A short loop between helices poses an awkward chemical problem. The site on NifW, the nitrogenase-stabilizing/protective protein of Bradyrhizobium, mixes acidic side chains, prolines and exposed backbone with nearby hydrophobic residues, and a binder must accommodate them together. The binder here is a nanobody, numbered sequentially along its chain. All structures and outcomes are computed, not measured, and real binding may differ.

Target: MTEFVTSDFLASDLHTWLSQQHHGLRTFKTFQQKLETLSSDDPEQRAVCRLLSGLVGSYIEAFDEAPLPVTVADRAYGRLLDLVASLDLRGNTDRRLADINRIAACDLLH

Starting nanobody: QVQLQESGGGLVQPGGSLRLSCAASGRISDSMAMSWFRQAPGKEREFVAVAYGKIGKTFYADSVQGRFTVSRDDAKNTVYLQMNSLKPEDTAVYYCAIGGSRGGDEEYEYWGQGTQVTVSS

Predicted starting complex, target first:
Amino acid sequence: MTEFVTSDFLASDLHTWLSQQHHGLRTFKTFQQKLETLSSDDPEQRAVCRLLSGLVGSYIEAFDEAPLPVTVADRAYGRLLDLVASLDLRGNTDRRLADINRIAACDLLH
Amino acid sequence: QVQLQESGGGLVQPGGSLRLSCAASGRISDSMAMSWFRQAPGKEREFVAVAYGKIGKTFYADSVQGRFTVSRDDAKNTVYLQMNSLKPEDTAVYYCAIGGSRGGDEEYEYWGQGTQVTVSS
């Protein structure tokens, strides 16, 4: 099995990548960029990636140009990490409706 | 040039309440966050609560969630911190801070001098 030492980034890599990042707003911006690329390049995961991008985008817009205390950032990061861990991002669509609803129920601003 | 003045600190028994106020001398824009921090002796300054005007939301440190309420009065350029069910570990100097600077180096631009809160029997 090929390790991820290539330039290709898959939706199934999202959780591992996110788990290794600092909790600041830049991580959310980079994560959104990856989601936008995946939604363009991966038809199987397009809907989930686009919904996640919207969720993260609302958080980015809320705190852009504003102070972001560590406690607020840590809480939002933890919620996003837990959400992403709960999704089936390996190309299997059996859980798609449940995953879409799980994303729709998440609020990073609380 | 915003100047901040805290008031309302004092000595209170455990279980008691205090209301802190922070009056700003200049106009506060909706894009600025108005926050409370505290620093106990020998400890680093820690976040307590923040009120965002732009998104209309408030956030709290876990240690004060459910006991403290932050609010803004935009007509008076004032932020308040209602502190209920006070505990000895809430003893600290409480600072008001206001920020929202552009430039990516996000820190609060303006800080008050602090007001002492002491919770002791």

Initially, the binder's Ala33 (CDR1) and Tyr108 (CDR3) rest on target Pro67. In CDR2, Tyr52, Ile55 and Phe59 gather around target Phe63, while framework Asp62 forms a salt bridge with target Arg75. Each step substitutes binder residues in the incumbent, the best design so far.

Q: Would Phe59Asn + Gly100Glu be worth keeping?

A: No, predicted binding declines, and no reliable pose emerges. Phe59 lies against target Phe63, Val72 and Leu109, a greasy patch that polar asparagine probably covers poorly. In CDR3, Glu100 may also put negative charge near target Glu65.

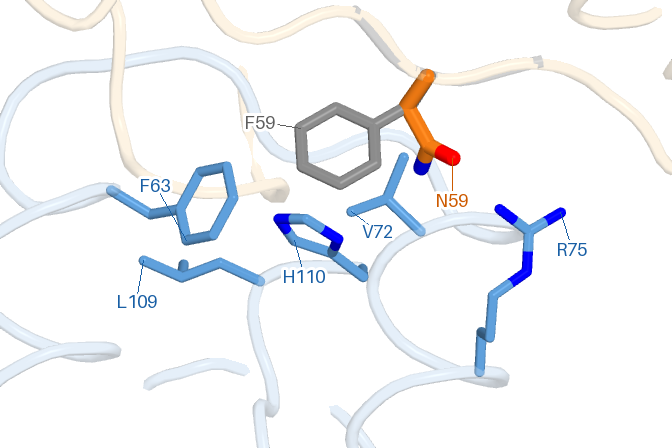
Phe59Asn is overlaid on the earlier pose near target Phe63, Val72 and Leu109, with the old side chain gray, the new one orange and target residues blue. Throughout, dashed lines are the polar contacts of just the one model drawn; the text goes by what most predictions agree on, which may be fewer bonds.

Q: Is the Ser31Gly + Tyr108Phe version a better binder?

A: Yes, it is predicted to be, and becomes the incumbent. Without the hydroxyl, the ring at 108 touches target Pro69 as well as Pro67, and aromatic faces suit proline rings. Position 31 in CDR1 gives up a faint contact with target Glu65 and Ala66. Neither substitution can claim the gain alone.

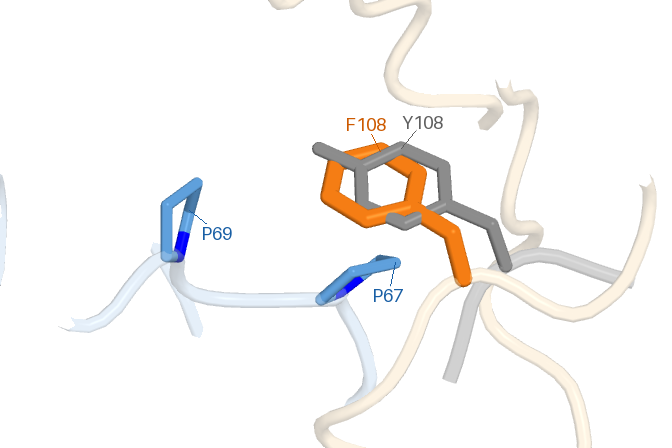
Tyr108Phe is shown with target Pro67 and Pro69.

Q: How should Phe59Val + Phe108Trp rank against the incumbent?

A: Far below it in predicted binding, with its placement uncertain. Valine may be too short to span the patch around target Phe63, and tryptophan may fit awkwardly against the prolines.

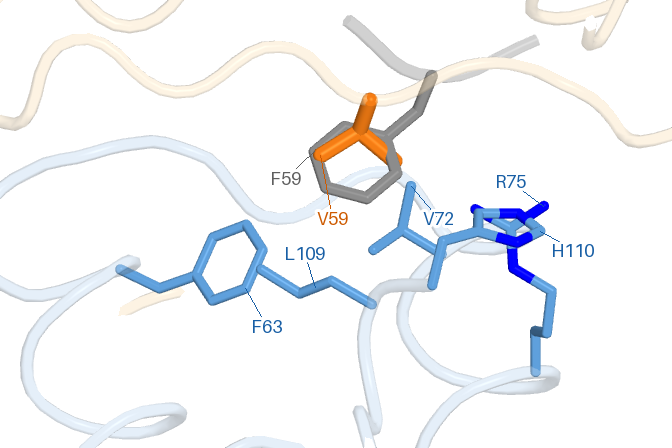
Phe59Val is shown with target Phe63, Val72 and Leu109.

Q: True or false: Gly99Val + Ser101Arg + Phe108Met changes binding very little.

A: False; predicted binding deteriorates sharply, leaving no trustworthy pose. Gly99 and Ser101 only graze target Pro67 and Glu65, respectively, but larger side chains could reshape CDR3. Methionine also removes the flat ring facing the prolines.

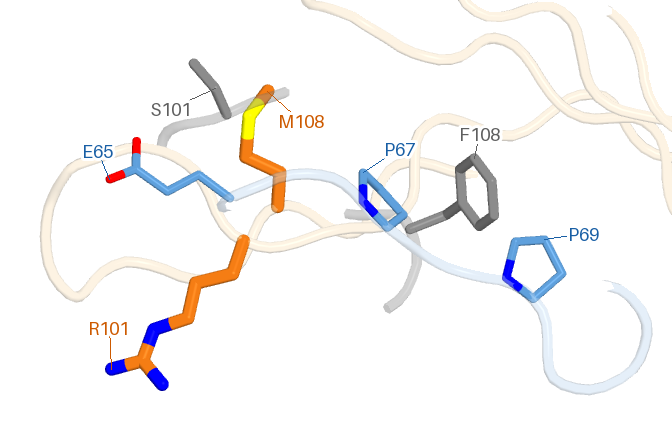
Ser101Arg and Phe108Met are overlaid on the earlier pose near target Glu65, Pro67 and Pro69.

Q: Would Ser101Asp + Phe108Leu be worth adopting?

A: No, expected binding falls steeply, and the complex cannot be modelled reliably. Aspartate may repel target Glu65, while leucine offers Pro67 and Pro69 a hydrophobic surface without an aromatic face.

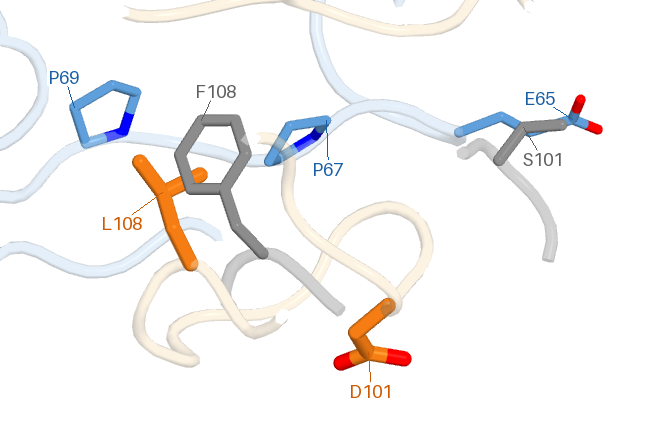
Phe108Leu and Ser101Asp are shown with target Glu65, Pro67 and Pro69.

Q: Does Phe59Leu + Glu107Phe make a better binder?

A: No, a poorer one by prediction. Leu59 keeps target Phe63 and Val72 but loses Leu109, and the binder's Ile55 slips off Phe63. Phe107 in CDR3 merely brushes target Pro67, as glutamate did, so its ring apparently offers little compensation.

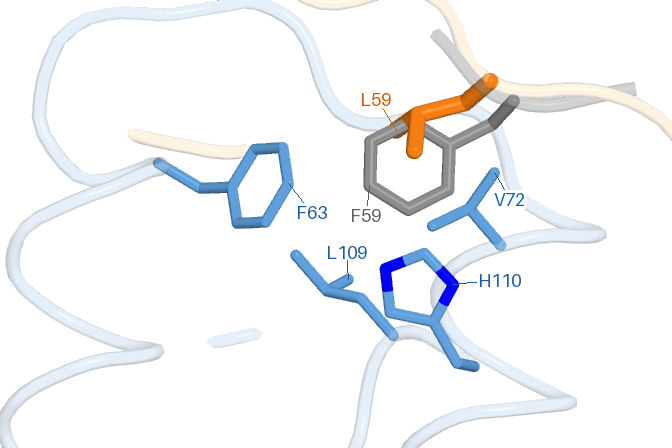
Phe59Leu is shown with target Phe63, Val72 and Leu109.

Q: Where does Ser101Tyr + Glu106Asp rank?

A: Below the incumbent in predicted binding. Tyr101 gains packing against target Glu65 and Ala66 and a backbone hydrogen bond with Glu65. However, position 106, also in CDR3, loses its backbone bond with target Leu68 and all steady contact. That loss may outweigh the gains.

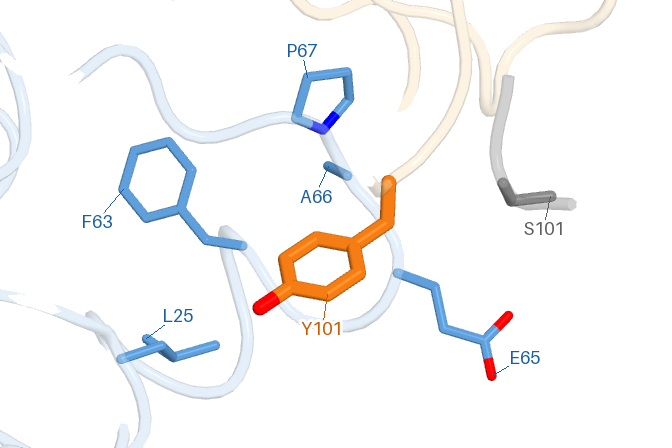
Ser101Tyr is shown near target Glu65, Ala66 and Pro67, with the old binder overlaid on the new pose.

Q: True or false: Phe59Tyr + Asp105Lys makes little difference.

A: False; predicted binding improves, and this becomes the incumbent. Tyr59 preserves the ring's packing and adds a hydrogen bond to the backbone of target Leu109. In CDR3, position 105 goes from grazing target Ala66 and Pro67 to pairing backbones with Leu68. The binder's Glu106 gains contact with target Pro69 and a hydrogen bond to the Val70 backbone. Lysine may suit the acidic surroundings, though no salt bridge appears, and the credit cannot be divided.

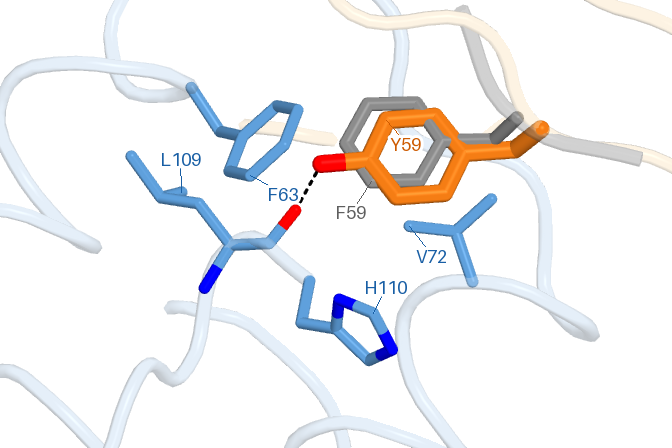
Phe59Tyr is shown with target Phe63, Val72 and Leu109.

Q: Would Ile55Val + Phe108Leu be worth keeping?

A: No, computed binding drops heavily, and no dependable arrangement is found. Valine shortens the side chain that reaches target Ala62 and Phe63, and leucine removes the ring from Pro67. Both nonpolar contacts could be weakened.

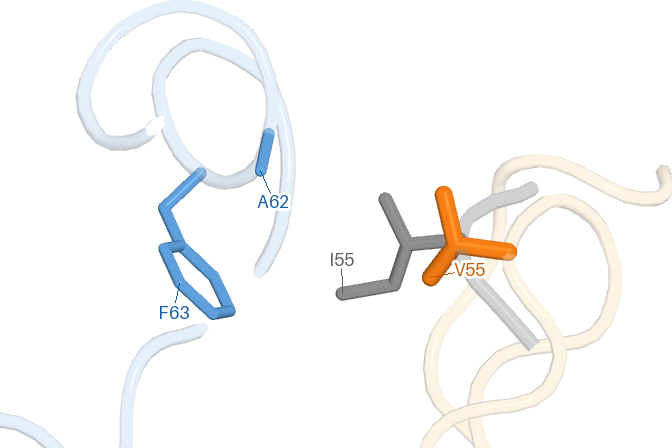
Ile55Val is overlaid on the earlier pose beside target Ala62 and Phe63.

Q: Is Asp30Arg + Gly56Asn + Gly100Arg the better binder?

A: Yes, according to the prediction, and it is carried forward. Positions 30 (CDR1) and 56 (CDR2) make no lasting target contact before or after, and position 100 still only skims target Glu65 and Pro67. The binder's Ser101 now settles against target Ala66 and Pro67, while Glu106 loses its hydrogen bonds to Leu68 and Val70. Added positive charge may complement the acidic loop, but the contacts do not clearly explain the gain.

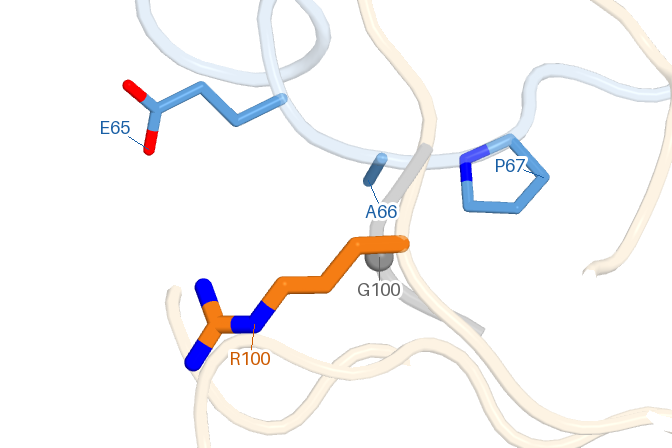
Gly100Arg is shown with target Glu65, Ala66 and Pro67.

Q: How does Lys57Ile + Glu106Asp + Phe108Tyr rank?

A: Far below the incumbent in predicted binding, without a credible pose. CDR2 loses a positive charge near target Asp107, position 106 is shortened where it meets target Val70, and a hydroxyl returns beside the prolines. Any of these could contribute.

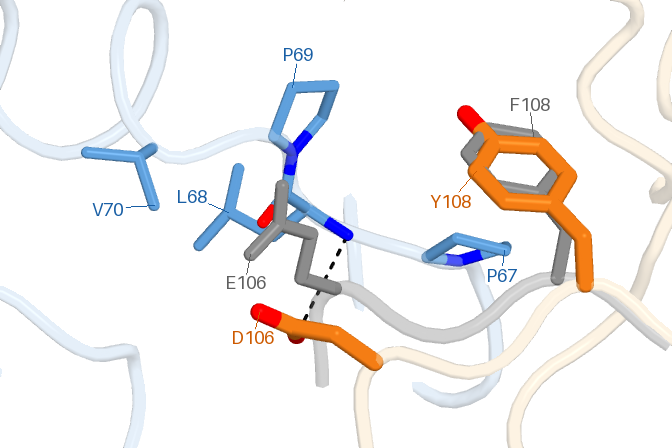
Glu106Asp and Phe108Tyr are shown with target Pro67, Leu68, Pro69 and Val70.

Q: True or false: Gly104Ala + Phe108Trp leaves binding much the same.

A: False; modelled binding deteriorates greatly. Trp108 still meets both prolines, but CDR3 position 104 loses its light contact with the target. Binder Ser101 and Gly103 lose backbone bonds to target Ala66 and Asp64, respectively, and binder Ala33 leaves Pro67, although Arg100 and Ser101 gain packing on target Glu65. The added methyl or the larger ring may displace CDR3.

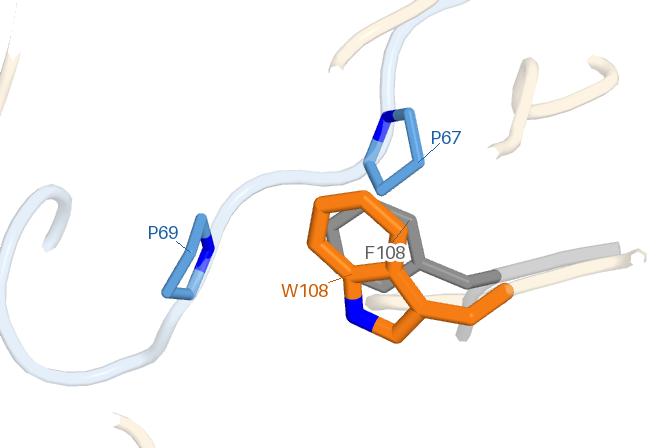
Phe108Trp is shown with target Pro67 and Pro69.

Q: Would Tyr59His + Glu107Leu be worth adopting?

A: No, predicted binding declines severely, and the docking is uncertain. Histidine is smaller and more polar than tyrosine, so it probably matches neither the hydrophobic packing nor the reach to the backbone of target Leu109. Glu107 has only a marginal contact with target Pro67 to lose.

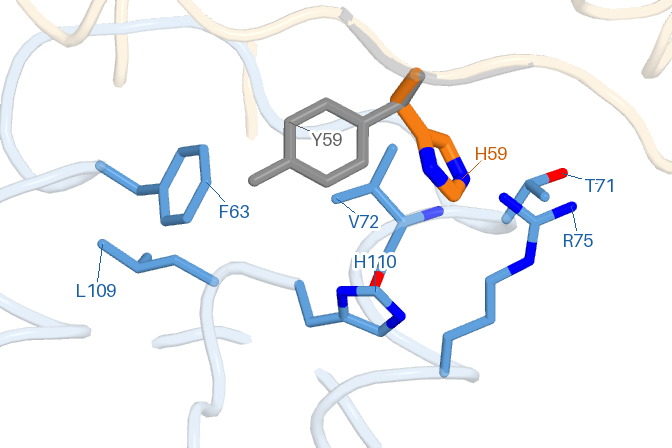
Tyr59His is overlaid on the earlier pose near target Phe63, Val72 and Leu109.

Q: Does Gly31Phe + Ala33Leu + Lys105Asn give a better binder?

A: No, it is predicted to be much poorer, with no settled pose. Bulkier CDR1 residues may crowd target Ala66 and Pro67. Asparagine could in principle keep the backbone bond from position 105 to target Leu68, but it removes a positive charge.

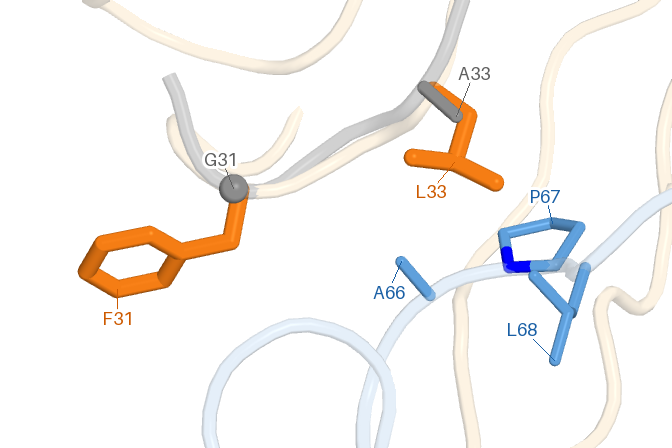
Gly31Phe and Ala33Leu are overlaid on the earlier pose near target Ala66, Pro67 and Leu68.

Q: Where should Ser101Val + Phe108Val be ranked?

A: Far below the incumbent in expected binding, and its position is unresolved. Ser101 now pairs backbones with target Glu65 and Ala66, a close approach that branched valine may hinder. At 108, valine offers the prolines much less surface.

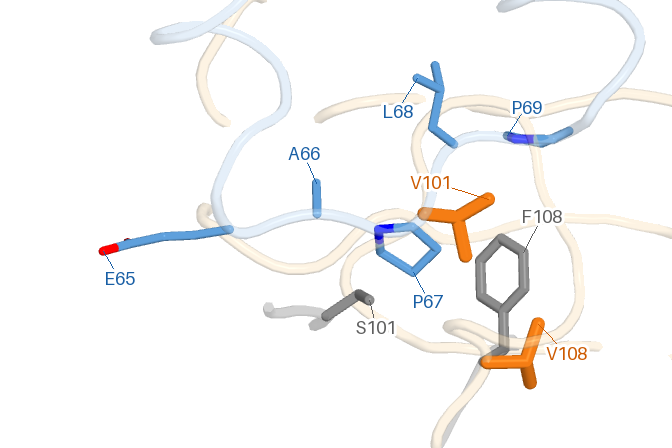
Ser101Val and Phe108Val are overlaid on the earlier pose along target Glu65 to Pro69.

Q: True or false: Tyr59Phe + Ser101Tyr hardly changes binding.

A: False; predicted binding is far worse. Phe59 keeps its packing and adds target His110, and framework Phe47 gains target Val72, but the hydrogen bond to Leu109 disappears. Tyr101 retains only packing on target Ala66, while binder Gly103 and Lys105 also lose their backbone bonds. The added packing seemingly cannot replace that hydrogen bonding.

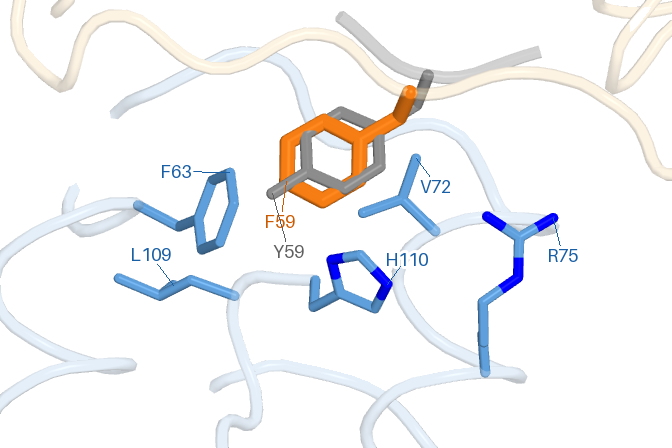
Tyr59Phe is shown with target Phe63, Val72, Leu109 and His110.

Q: Would Lys105Trp + Glu106Ile be worth keeping?

A: No, computed binding declines steeply. Trp105 loses the backbone bond with target Leu68 and only brushes Ala66. Ile106 leaves target Val70 and just grazes Pro67 and Leu68. Binder Ser101 and Gly103 also lose their bonds to target Ala66 and Asp64, suggesting that these hydrophobic replacements disturb the loop's alignment.

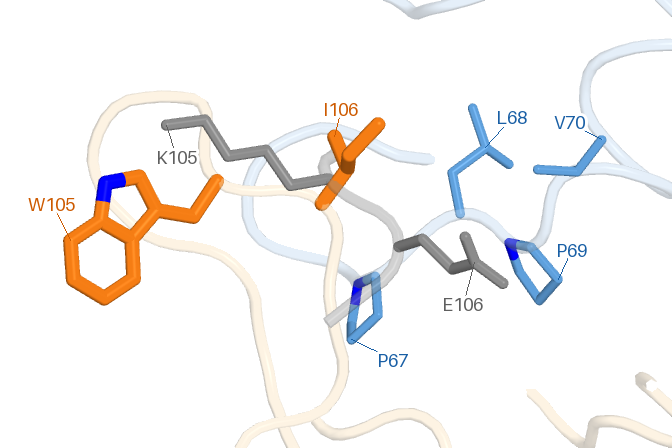
Glu106Ile and Lys105Trp are shown with target Pro67, Leu68, Pro69 and Val70.

The best design overall carries Asp30Arg + Ser31Gly + Gly56Asn + Phe59Tyr + Gly100Arg + Asp105Lys + Tyr108Phe. It is predicted to bind far better than the starting nanobody, and its interface is modelled with confidence.

Final nanobody: QVQLQESGGGLVQPGGSLRLSCAASGRISRGMAMSWFRQAPGKEREFVAVAYGKINKTYYADSVQGRFTVSRDDAKNTVYLQMNSLKPEDTAVYYCAIGRSRGGKEEFEYWGQGTQVTVSS

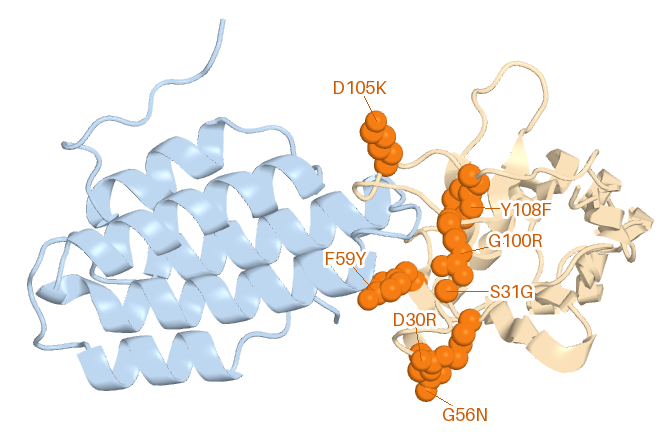
The final complex shows the target in pale blue and the binder in pale orange, with side chains that differ from the start as orange spheres.

Because substitutions always come in groups, preferences at single positions remain inferences. The predictions favor aromatic rings at two places: tyrosine at binder position 59, covering target Phe63, Val72 and Leu109 while bonding to the Leu109 backbone, and phenylalanine at 108, against target Pro67 and Pro69. Binder Ala33, Phe47, Tyr52 and Ile55 supply the surrounding packing, and Asp62 keeps its salt bridge with target Arg75.

They also favor a CDR3 that follows the target's loop backbone through Ser101, Gly103 and Lys105, with Gly104 left small and Glu106 reaching target Val70. Added positive charge accompanies predicted gains at 30, 100 and 105, though not at 101. The predictions argue against smaller side chains at 59, replacements for Phe108, and extra bulk at 33, 101 or 104, especially where the backbone pairing is disturbed.